# Shaping a Nanobody Interface on a *Bradyrhizobium* Protein

A tryptophan, set in a loop just beyond a proline and a serine, is the most distinctive residue of this binding site. The target was a carboxymuconolactone decarboxylase-like domain-containing protein from *Bradyrhizobium*, and the binder was a 126-residue nanobody. Every structure and binding outcome here came from computation rather than experiment.

Target sequence: MRVEPLIPPYSAHVQAELDLLPKSWLPPFQHYGLLGRDPRLLRAYRLGSVAYLDPGHITLRQREVFLLRVTGRCQNGFEWTLRVHYFADDAGVTEAQLHASVHGSADDACWESGDRILIRLADELHDTATIGDALWDDMRPVFTDEAVLQLILLAGHYRTNAYISKGLRVPVESRVKRPFPVPL

Starting nanobody: DVQLVESGGGLVQAGGSLRLSCAASGFNFGFSSLYWGRQAPGKGREWVSGIRPLLGTTAYASSVKGRFTISRDNAKNTLYLQMNNLKPEDTALYYCVKQGPETNRLGYLDLDYDYWGQGTQVTVSS

Structure prediction before any mutation:
């Protein structure tokens, strides 16, 4: 790691922010130890993680297919493996779809009819930081305005996650069982 | 495998209270949206209440709002429904439901994709 993470015991301010994490996220993932060096940065990041992930405007499958592609396009093994560990089975994501999220494209046969628009969105945001007119026209009948906002905020938040984990060389969490996929 | 086992149903007089429990296993309980549904005799299944995992946002059907309280205990993998001021129209088979991959909104049930328990009977007498 390029930045030394905090380790327990934490200061009172850092511990107060960590205590606000969902219990299912404990012990805290390693990037929270980096962000804890400034509790205000930790707070801002934690709120984004909690607020944008709740599937209020998109389904669990829509969220996880999208985030697998967002993290896959960034080559972000740290977060991709956490998504798989906690959510892939519940979201109904197959082995072929896991592999395609990193190494494939929207056109791969393994994708279900609703998946392809999410892969396209992740790719356009990754490549261009915008949404082309053709994709926008395809999105209008599928997503509410609130769903579009949630997807954009998720893409940005998990791009920031990739900058932290890859830029500072945060190792994959020891709790995950599935490795980040290599090329066939 | 997803398992949902409801308990705490019974016979109660109008104005009374019951607390339903749902013991859950086979999935990441702390990361799942959970619901209570019900089916009155001769009627379709009805969404009653839901709770989201991360923010813990709750929602209620208008017919039960202010009388029922949904809660969860992630340490025990248990979902609860506290039912107060019960009415005869609350008589139903009550189901614990885990959100499936295709369900995204509180107040929506997907019989084909959501995971359902066996149910517990609540009977409210006049």
């Amino acid at each position: 790691m390029r930045v030394e993470p905090l380790i327990p015991p934490y200061s009172a301010h850092v511990q107060a922010e960590l205590d606000l994490l969902p219990k299912s996220w404990l012990p805290p993932f390693q990037h929270y130890g980096l962000l804890g060096r400034d509790p205000r940065l930790l707070r801002a990041y934690r709120l984004g993680s909690v607020a944008y992930l709740d599937p209020g405007h998109i389904t669990l499958r829509q969220r996880e297919v999208f985030l697998l592609r967002v993290t896959g396009r960034c080559q972000n093994g740290f977060e991709w493996t956490l998504r798989v560990h906690y959510f892939a089975d519940d979201a109904g994501v197959t082995e072929a779809q896991l592999h395609a999220s990193v190494h494939g494209s929207a056109d791969d046969a393994c994708w279900e009819s609703g998946d392809r628009i999410l892969i396209r969105l992740a790719d356009e945001l990754h490549d261009t930081a915008t949404i082309g007119d053709a994709l926008w026209d395809d999105m209008r009948p599928v997503f509410t305005d609130e769903a579009v906002l949630q997807l954009i905020l998720l893409a940005g938040h998990y791009r920031t996650n990739a900058y932290i984990s890859k830029g500072l060389r945060v190792p994959v969490e020891s709790r995950v069982k599935r490795p980040f996929p290599v090329p066939l | 495998d997803v398992q949902l086992v409801e308990s705490g149903g019974g016979l109660v007089q109008a104005g009374g209270s019951l607390r339903l429990s749902c013991a859950a296993s086979g999935f990441n309980f702390g990361f799942s949206s959970l619901y209570w549904g019900r089916q009155a005799p001769g009627k379709g299944r009805e969404w009653v209440s839901g709770i989201r995992p991360l923010l813990g946002t709750t929602a209620y059907a208008s017919s039960v709002k202010g009388r029922f309280t949904i809660s969860r205990d992630n340490a025990k993998n248990t979902l609860y429904l506290q039912m107060n001021n019960l009415k005869p129209e609350d008589t139903a088979l009550y189901y614990c439901v885990k959100q499936g991959p295709e369900t995204n909104r509180l107040g929506y049930l997907d019989l084909d994709y959501d995971y359902w328990g066996q149910g517990t009977q609540v009977t409210v007498s006049s």

Residues are numbered sequentially along each chain, not by an antibody convention. In the starting model, the nanobody's CDR1 loop lay against target Trp25, Tyr86 and Phe87. CDR2 met the stretch from target Val50 to Asp54, while CDR3 ran along target Ile58 to Arg61 and paired its Lys98 with target Asp90. Each trial introduced mutations into the best design so far, called the incumbent, and was compared with it.

## Anchoring contacts of the three loops

Trial 1 combined R52F and L55R in CDR2. Under this variant, interaction with the target was predicted to be disfavoured. Binder Arg52 had formed a salt bridge with target Asp54, and Leu55 had rested on target Val50. The variant could not be placed with confidence, perhaps because it both removed a charge pair and put a charge against a nonpolar side chain. The starting design remained the incumbent.

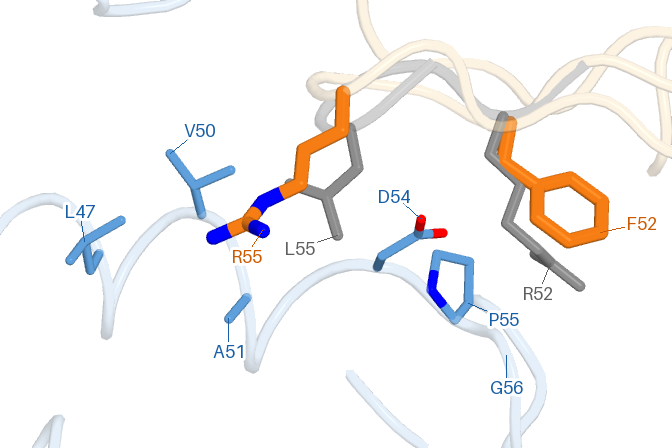
R52F and L55R overlaid on the earlier pose near target Val50 and Asp54, with old side chains gray, new ones orange and target residues blue. Throughout, dashed lines are the polar contacts of just the one model drawn; only those that persist from model to model count as bonds in the text.

With F31R and P101Q installed in trial 2, the binder was predicted to be inferior, and both were discarded. Phe31 in CDR1 had nestled among target Ser24, Trp25, Tyr86 and Phe87. Pro101 in CDR3 had touched target Ala91 and made backbone hydrogen bonds to Thr59 and Arg61. No reliable pose emerged. Arginine probably suited the aromatic cluster poorly, and glutamine may have loosened a backbone that proline had restrained.

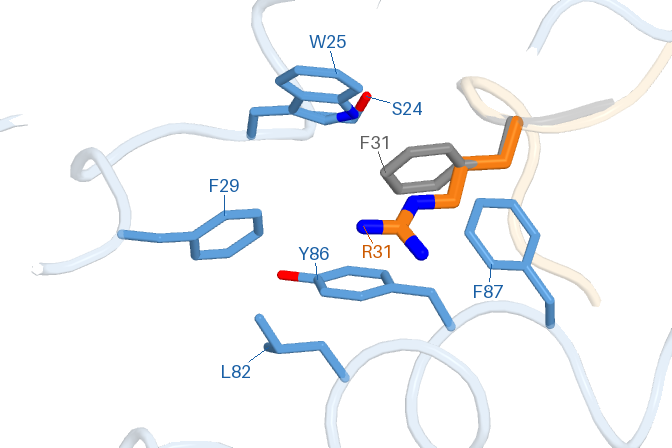
F31R overlaid on the earlier pose beside target Trp25, Tyr86 and Phe87.

## The margins of the site

The trial 3 variant, N28H with N104H, was computed to bind the target better and became the incumbent. In CDR1, Asn28 had hydrogen-bonded to the backbone of target Tyr86; His28 bonded to the backbone of His85 instead and lay against both residues. In CDR3, His104 kept the asparagine's contacts with target Ile58 and Thr59 and added His57. Histidine offers a flat ring as well as hydrogen bonding, which plausibly suited both positions.

Elsewhere, binder Gly30 gained a backbone hydrogen bond to target Ser24, Leu54 reached target Val50, and Glu102 no longer sat close to the like charge of target Glu112.

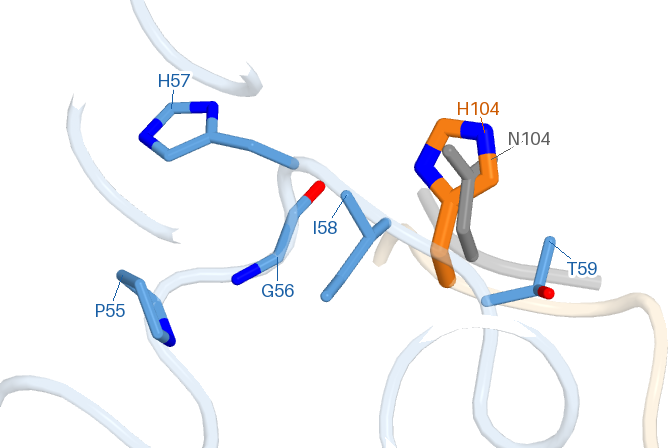
N104H beside target His57, Ile58 and Thr59.

Trial 4 paired L54I with E102Y, and the mutant was classed as affinity-enhancing in the prediction. Binder Glu102 had only grazed target Thr59 and Arg61, whereas Tyr102 lay against Arg61 and hydrogen-bonded to Glu112. In CDR2, Ile54 kept target Trp25, Val50 and Leu53 but lost Pro22, and Arg52 packed less against target Asp54. Tyrosine was therefore the likelier source of the gain, although it was not tested alone. Both mutations were carried forward.

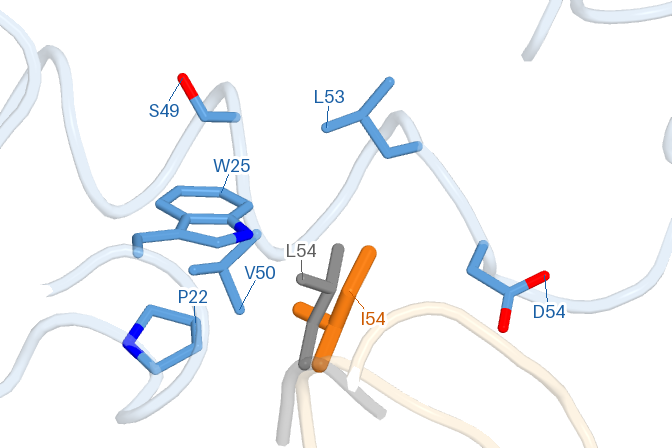
L54I among target Pro22, Trp25, Val50 and Leu53.

## CDR1 and the serine beside the tryptophan

Under the F27R and G30N variant of trial 5, interaction with the target was predicted to be less favourable, so the incumbent stood. Binder Phe27 had brushed target Asp90, and Arg27 made similarly faint contact with His85 and Asp89. Asn30 hardly reached target Ser24, and the backbone hydrogen bond made by Gly30 was gone. That loss offered the simplest explanation.

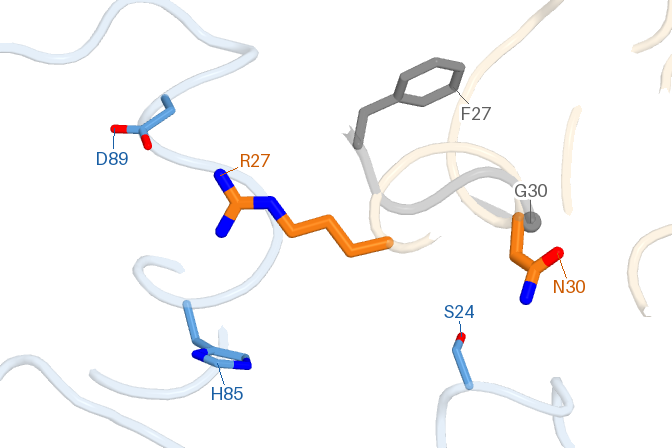
F27R and G30N near target Ser24, His85 and Asp89, with the old binder overlaid on the new pose.

With G30A and T103E installed in trial 6, the binder was expected to prove far inferior, and neither was kept. Gly30 had supplied the bond to target Ser24, while Thr103 in CDR3 had only skimmed target Thr59 and Leu60. The variant had no dependable pose. Glycine can adopt backbone angles that are costly even for alanine, a possible cause, but this trial could not separate the mutations.

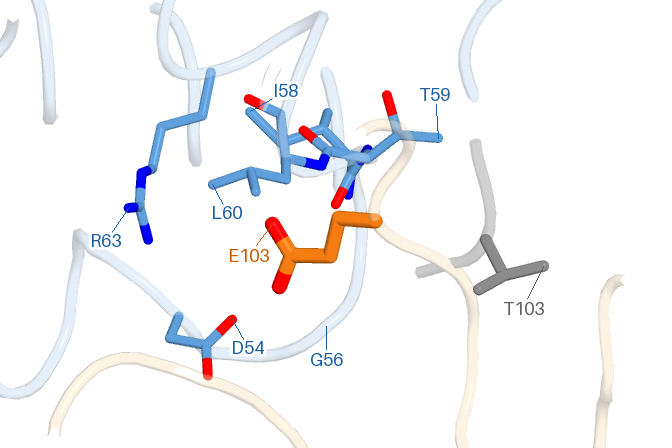
T103E overlaid on the earlier pose near target Thr59 and Leu60.

The trial 7 variant, F31L with S32R, was modelled as binding much worse and was set aside. Binder Phe31 had occupied the aromatic cluster, and Ser32 had lain at the edge of target Asp90. Arginine might in principle have paired with that aspartate, but no trustworthy placement was found. Either the smaller side chain at 31 or the long, charged one at 32 could have been responsible.

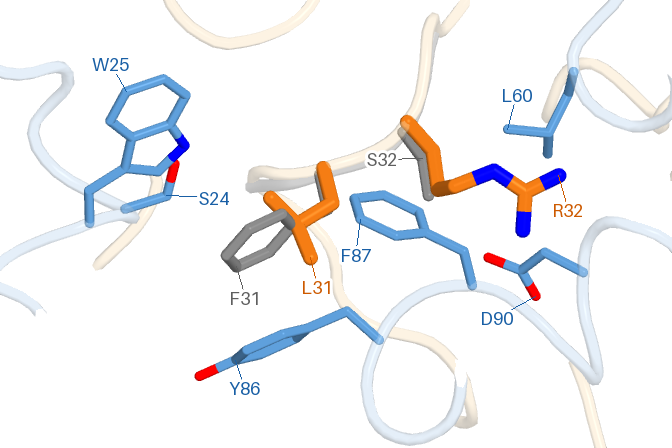
F31L and S32R overlaid on the earlier pose beside target Trp25, Phe87 and Asp90.

Trial 8 introduced F27Y and G30S, a mutant whose predicted classification was affinity-reducing, leaving the incumbent unchanged. Binder Tyr27 grazed target Asp90 just as phenylalanine had, and Ser30 made a hydrogen bond to target Ser24 in place of the glycine's backbone bond. The contacts thus did not explain the decline. Still, asparagine, alanine and serine at 30 had all appeared in poorer designs, suggesting a preference for glycine.

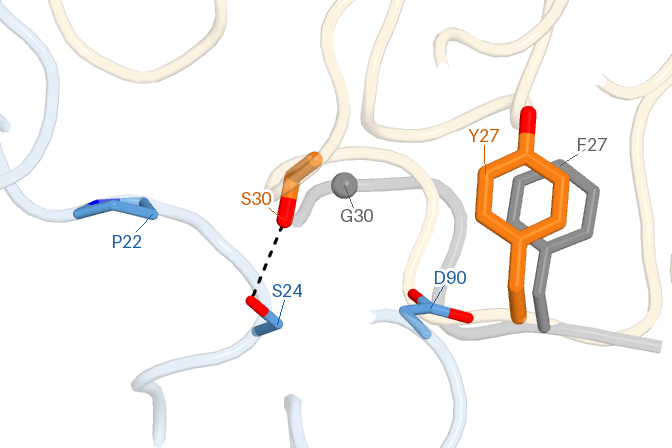
G30S and F27Y with target Pro22, Ser24 and Asp90.

## CDR3 along the His57 loop

Trial 9 brought together I54L, Q99R and T103E. Under this variant, interaction with the target was predicted to be favoured, and it became the incumbent. The restored binder Leu54 regained target Pro22 and kept Trp25 and Leu53, though not Val50. Position 99 had no steady contact before or after, and Glu103 only brushed target Thr59. Nearby, His104 gained a hydrogen bond to the backbone of target His57.

No single mutation could be credited. The acceptance of Glu103 here did, however, cast more suspicion on G30A in trial 6.

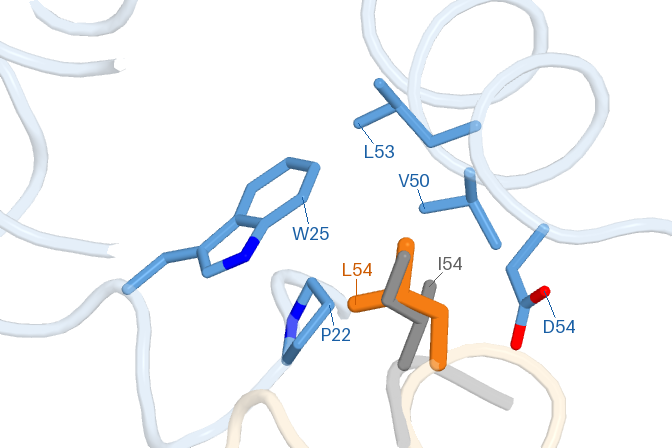
I54L among target Pro22, Trp25, Val50 and Leu53.

With Y102N and H104G installed in trial 10, the binder was computed to be inferior, and the incumbent stayed. Asn102 gave up the tyrosine's contacts with target Arg61 and Glu112, merely grazing Thr59. Gly104 lost the histidine's close fit along target Gly56 to Thr59 and its bond to the His57 backbone. Binder Pro101 also lost its bond to target Thr59. CDR2 gained contacts with target Asp54, but these apparently could not make up for the missing rings.

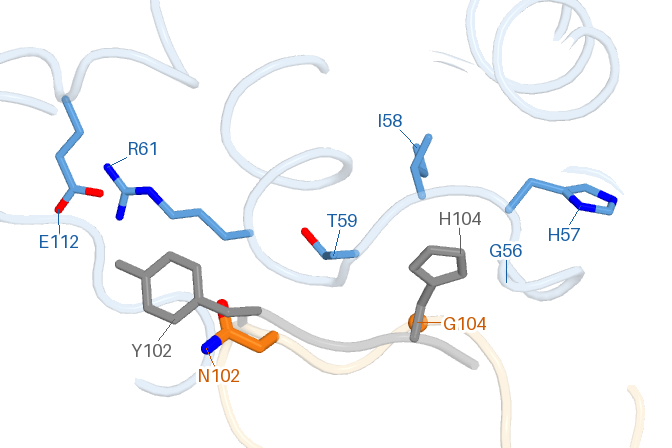
H104G and Y102N with target His57, Thr59, Arg61 and Glu112.

The trial 11 variant, E103T with H104N, was predicted to bind the target worse and was dropped. Both mutations restored starting residues. Binder position 103 stayed marginal to target Thr59. Asn104 hydrogen-bonded to the backbone of target Ile58 rather than His57, but lacked the histidine's packing along the loop. Together with trials 3 and 10, this suggested that the ring's surface mattered beyond a hydrogen bond alone.

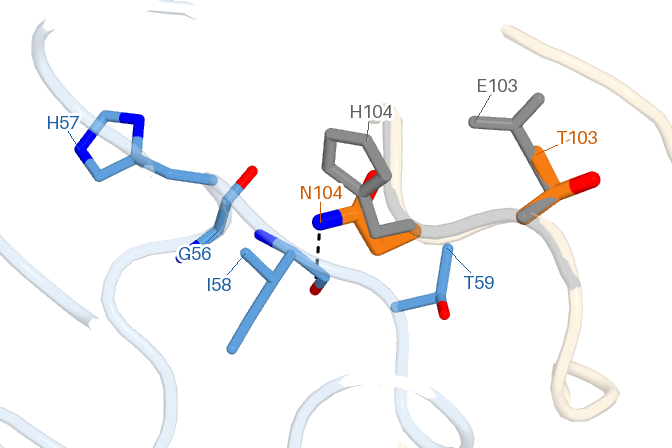
H104N and E103T beside target Gly56, His57, Ile58 and Thr59.

## The aromatic cluster and the Val50 patch

Trial 12 combined F31L and S32H, which the prediction classed as affinity-enhancing, and this mutant became the incumbent. Binder Leu31 retained target Ser24, Trp25, Tyr86 and Phe87 and added Pro22. Where Ser32 had scarcely met the target, His32 lay against Phe87 and Asp90 and hydrogen-bonded to the aspartate. Binder His28 also reached target Ser24, while Leu54 lost Trp25.

Trial 7 had contained the same F31L, albeit in an earlier incumbent. The contrast pointed to position 32, where a compact ring seemingly fitted and arginine did not.

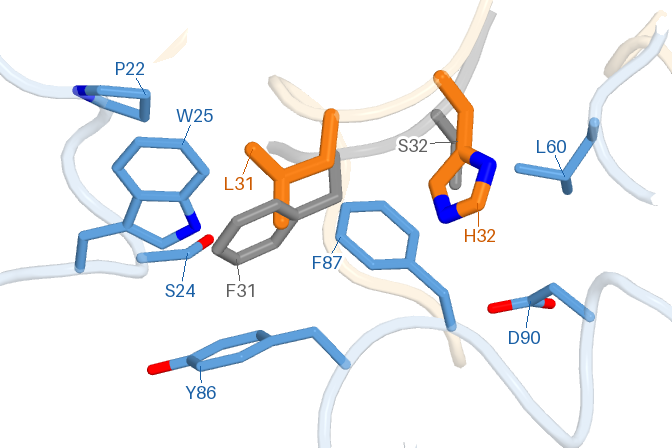
F31L and S32H among target Pro22, Trp25, Tyr86, Phe87 and Asp90.

Under the L31Q, R52M and L54Q variant of trial 13, interaction was predicted to be strongly disfavoured, and the incumbent was retained. Binder Leu31 had filled the aromatic cluster, Leu54 had covered target Pro22, Val50 and Leu53, and Arg52 had paired with target Asp54. The variant could not be positioned reliably. It probably suffered from placing polar amides on nonpolar surfaces while removing a salt bridge.

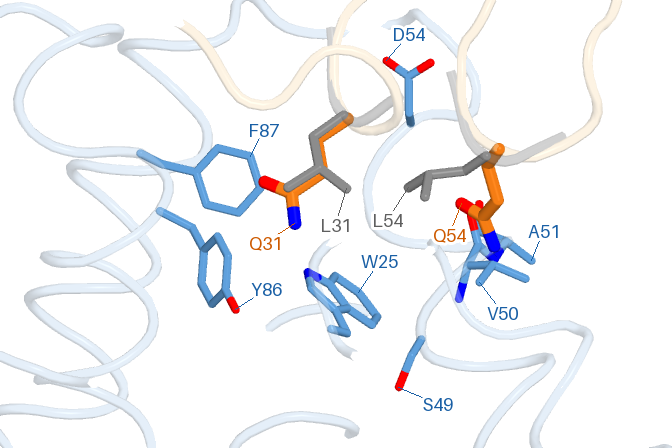
L31Q and L54Q overlaid on the earlier pose near target Trp25, Val50, Tyr86 and Phe87.

With L31V, L54H and G100Y installed in trial 14, the binder was expected to be greatly inferior, and all were rejected. No credible pose showed what replaced the leucines' contacts. Valine may have been too short for the aromatic cluster, and histidine too polar or ill-shaped for the Val50 patch. Tyrosine also added considerable bulk in CDR3, where Gly100 had just touched target Leu60.

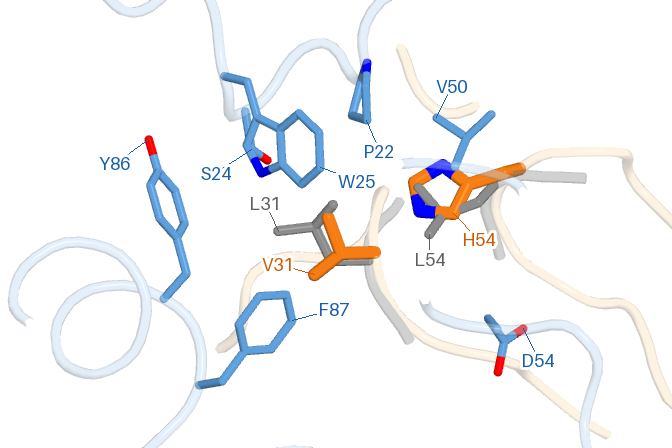
L31V and L54H overlaid on the earlier pose near target Pro22, Trp25, Val50 and Phe87.

## Around Arg61, Glu112 and the CDR2 leucines

The trial 15 variant, P101K with Y102F, was computed to bind far worse and was not adopted. Binder Lys101 kept target Ala91 and formed a salt bridge with Glu112, but it approached the like charge of Arg61 and lacked the proline's backbone hydrogen bonds. Phe102, having no hydroxyl, lost the bond to target Glu112 and only skimmed that residue and Arg61. Neither the new salt bridge nor added CDR2 contacts with target Asp54 appeared to offset these losses.

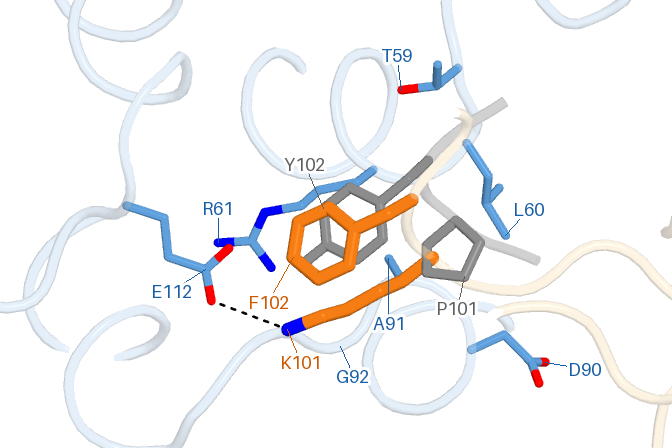
P101K and Y102F with target Thr59, Arg61, Ala91 and Glu112.

Trial 16 paired L54F with Y102K, and the mutant was predicted to be sharply affinity-reducing, so the incumbent stood. Binder Leu54 had fitted against target Pro22, Val50 and Leu53, and Tyr102 had spanned target Arg61 and Glu112. The variant's pose was unresolved. Phenylalanine may have crowded the nonpolar patch, while a lysine drawn toward Glu112 would also have faced Arg61.

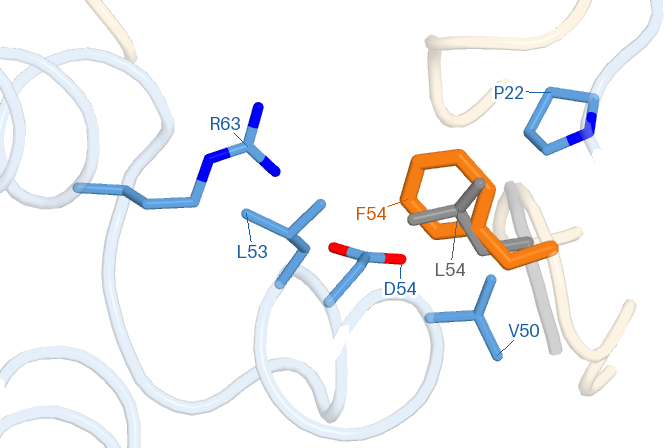
L54F overlaid on the earlier pose beside target Pro22, Val50 and Leu53.

Under the L54F and L55N variant of trial 17, interaction was predicted to be heavily disfavoured, and the incumbent was again kept. The adjacent binder leucines had together covered target Pro22, Val50, Ala51 and Leu53. No convincing pose was obtained. The recurrence of Phe54 suggested a poor fit, although asparagine could equally have spoiled the nonpolar contact at 55.

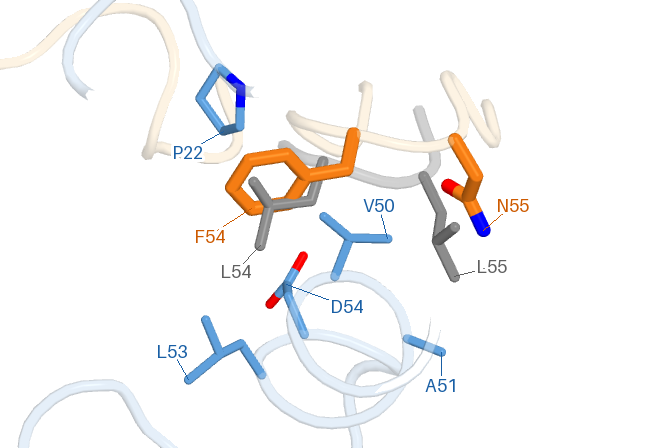
L54F and L55N overlaid on the earlier pose near target Pro22, Val50, Ala51 and Leu53.

## What the target favoured

The best design came from trial 12. It carried N28H, F31L, S32H, Q99R, E102Y, T103E and N104H, had a confidently modelled interface, and was predicted to bind far better than the starting nanobody.

Final nanobody: DVQLVESGGGLVQAGGSLRLSCAASGFHFGLHSLYWGRQAPGKGREWVSGIRPLLGTTAYASSVKGRFTISRDNAKNTLYLQMNNLKPEDTALYYCVKRGPYEHRLGYLDLDYDYWGQGTQVTVSS

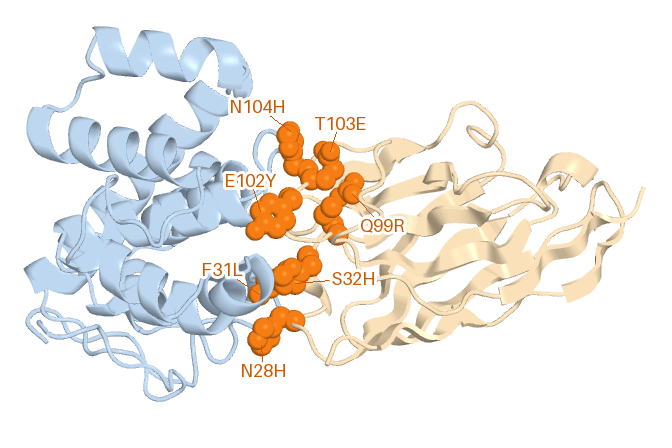
The final complex, with the target pale blue, the binder pale orange and side chains that differ from the start shown as orange spheres.

The predictions favoured a nonpolar centre: leucine or phenylalanine at binder position 31 against target Trp25, Tyr86 and Phe87, and leucines at 54 and 55 over the Val50 patch, with isoleucine tolerated at 54. Binder Arg52 and Lys98 supplied salt bridges to target Asp54 and Asp90, and Pro101 held the backbone against target Thr59 and Arg61.

Around that centre, the models favoured rings able to hydrogen-bond: His28 beside target Tyr86, His32 at Asp90, Tyr102 between Arg61 and Glu112, and His104 along the His57 loop. Binder positions 27, 99 and 103 made little direct contact.

The predictions argued against polar or charged residues on the nonpolar patches, a large ring at 54, arginine at 32, lysine near target Arg61, and replacing Gly30 or Pro101. Since mutations were always tested in combination, these preferences remained inferences.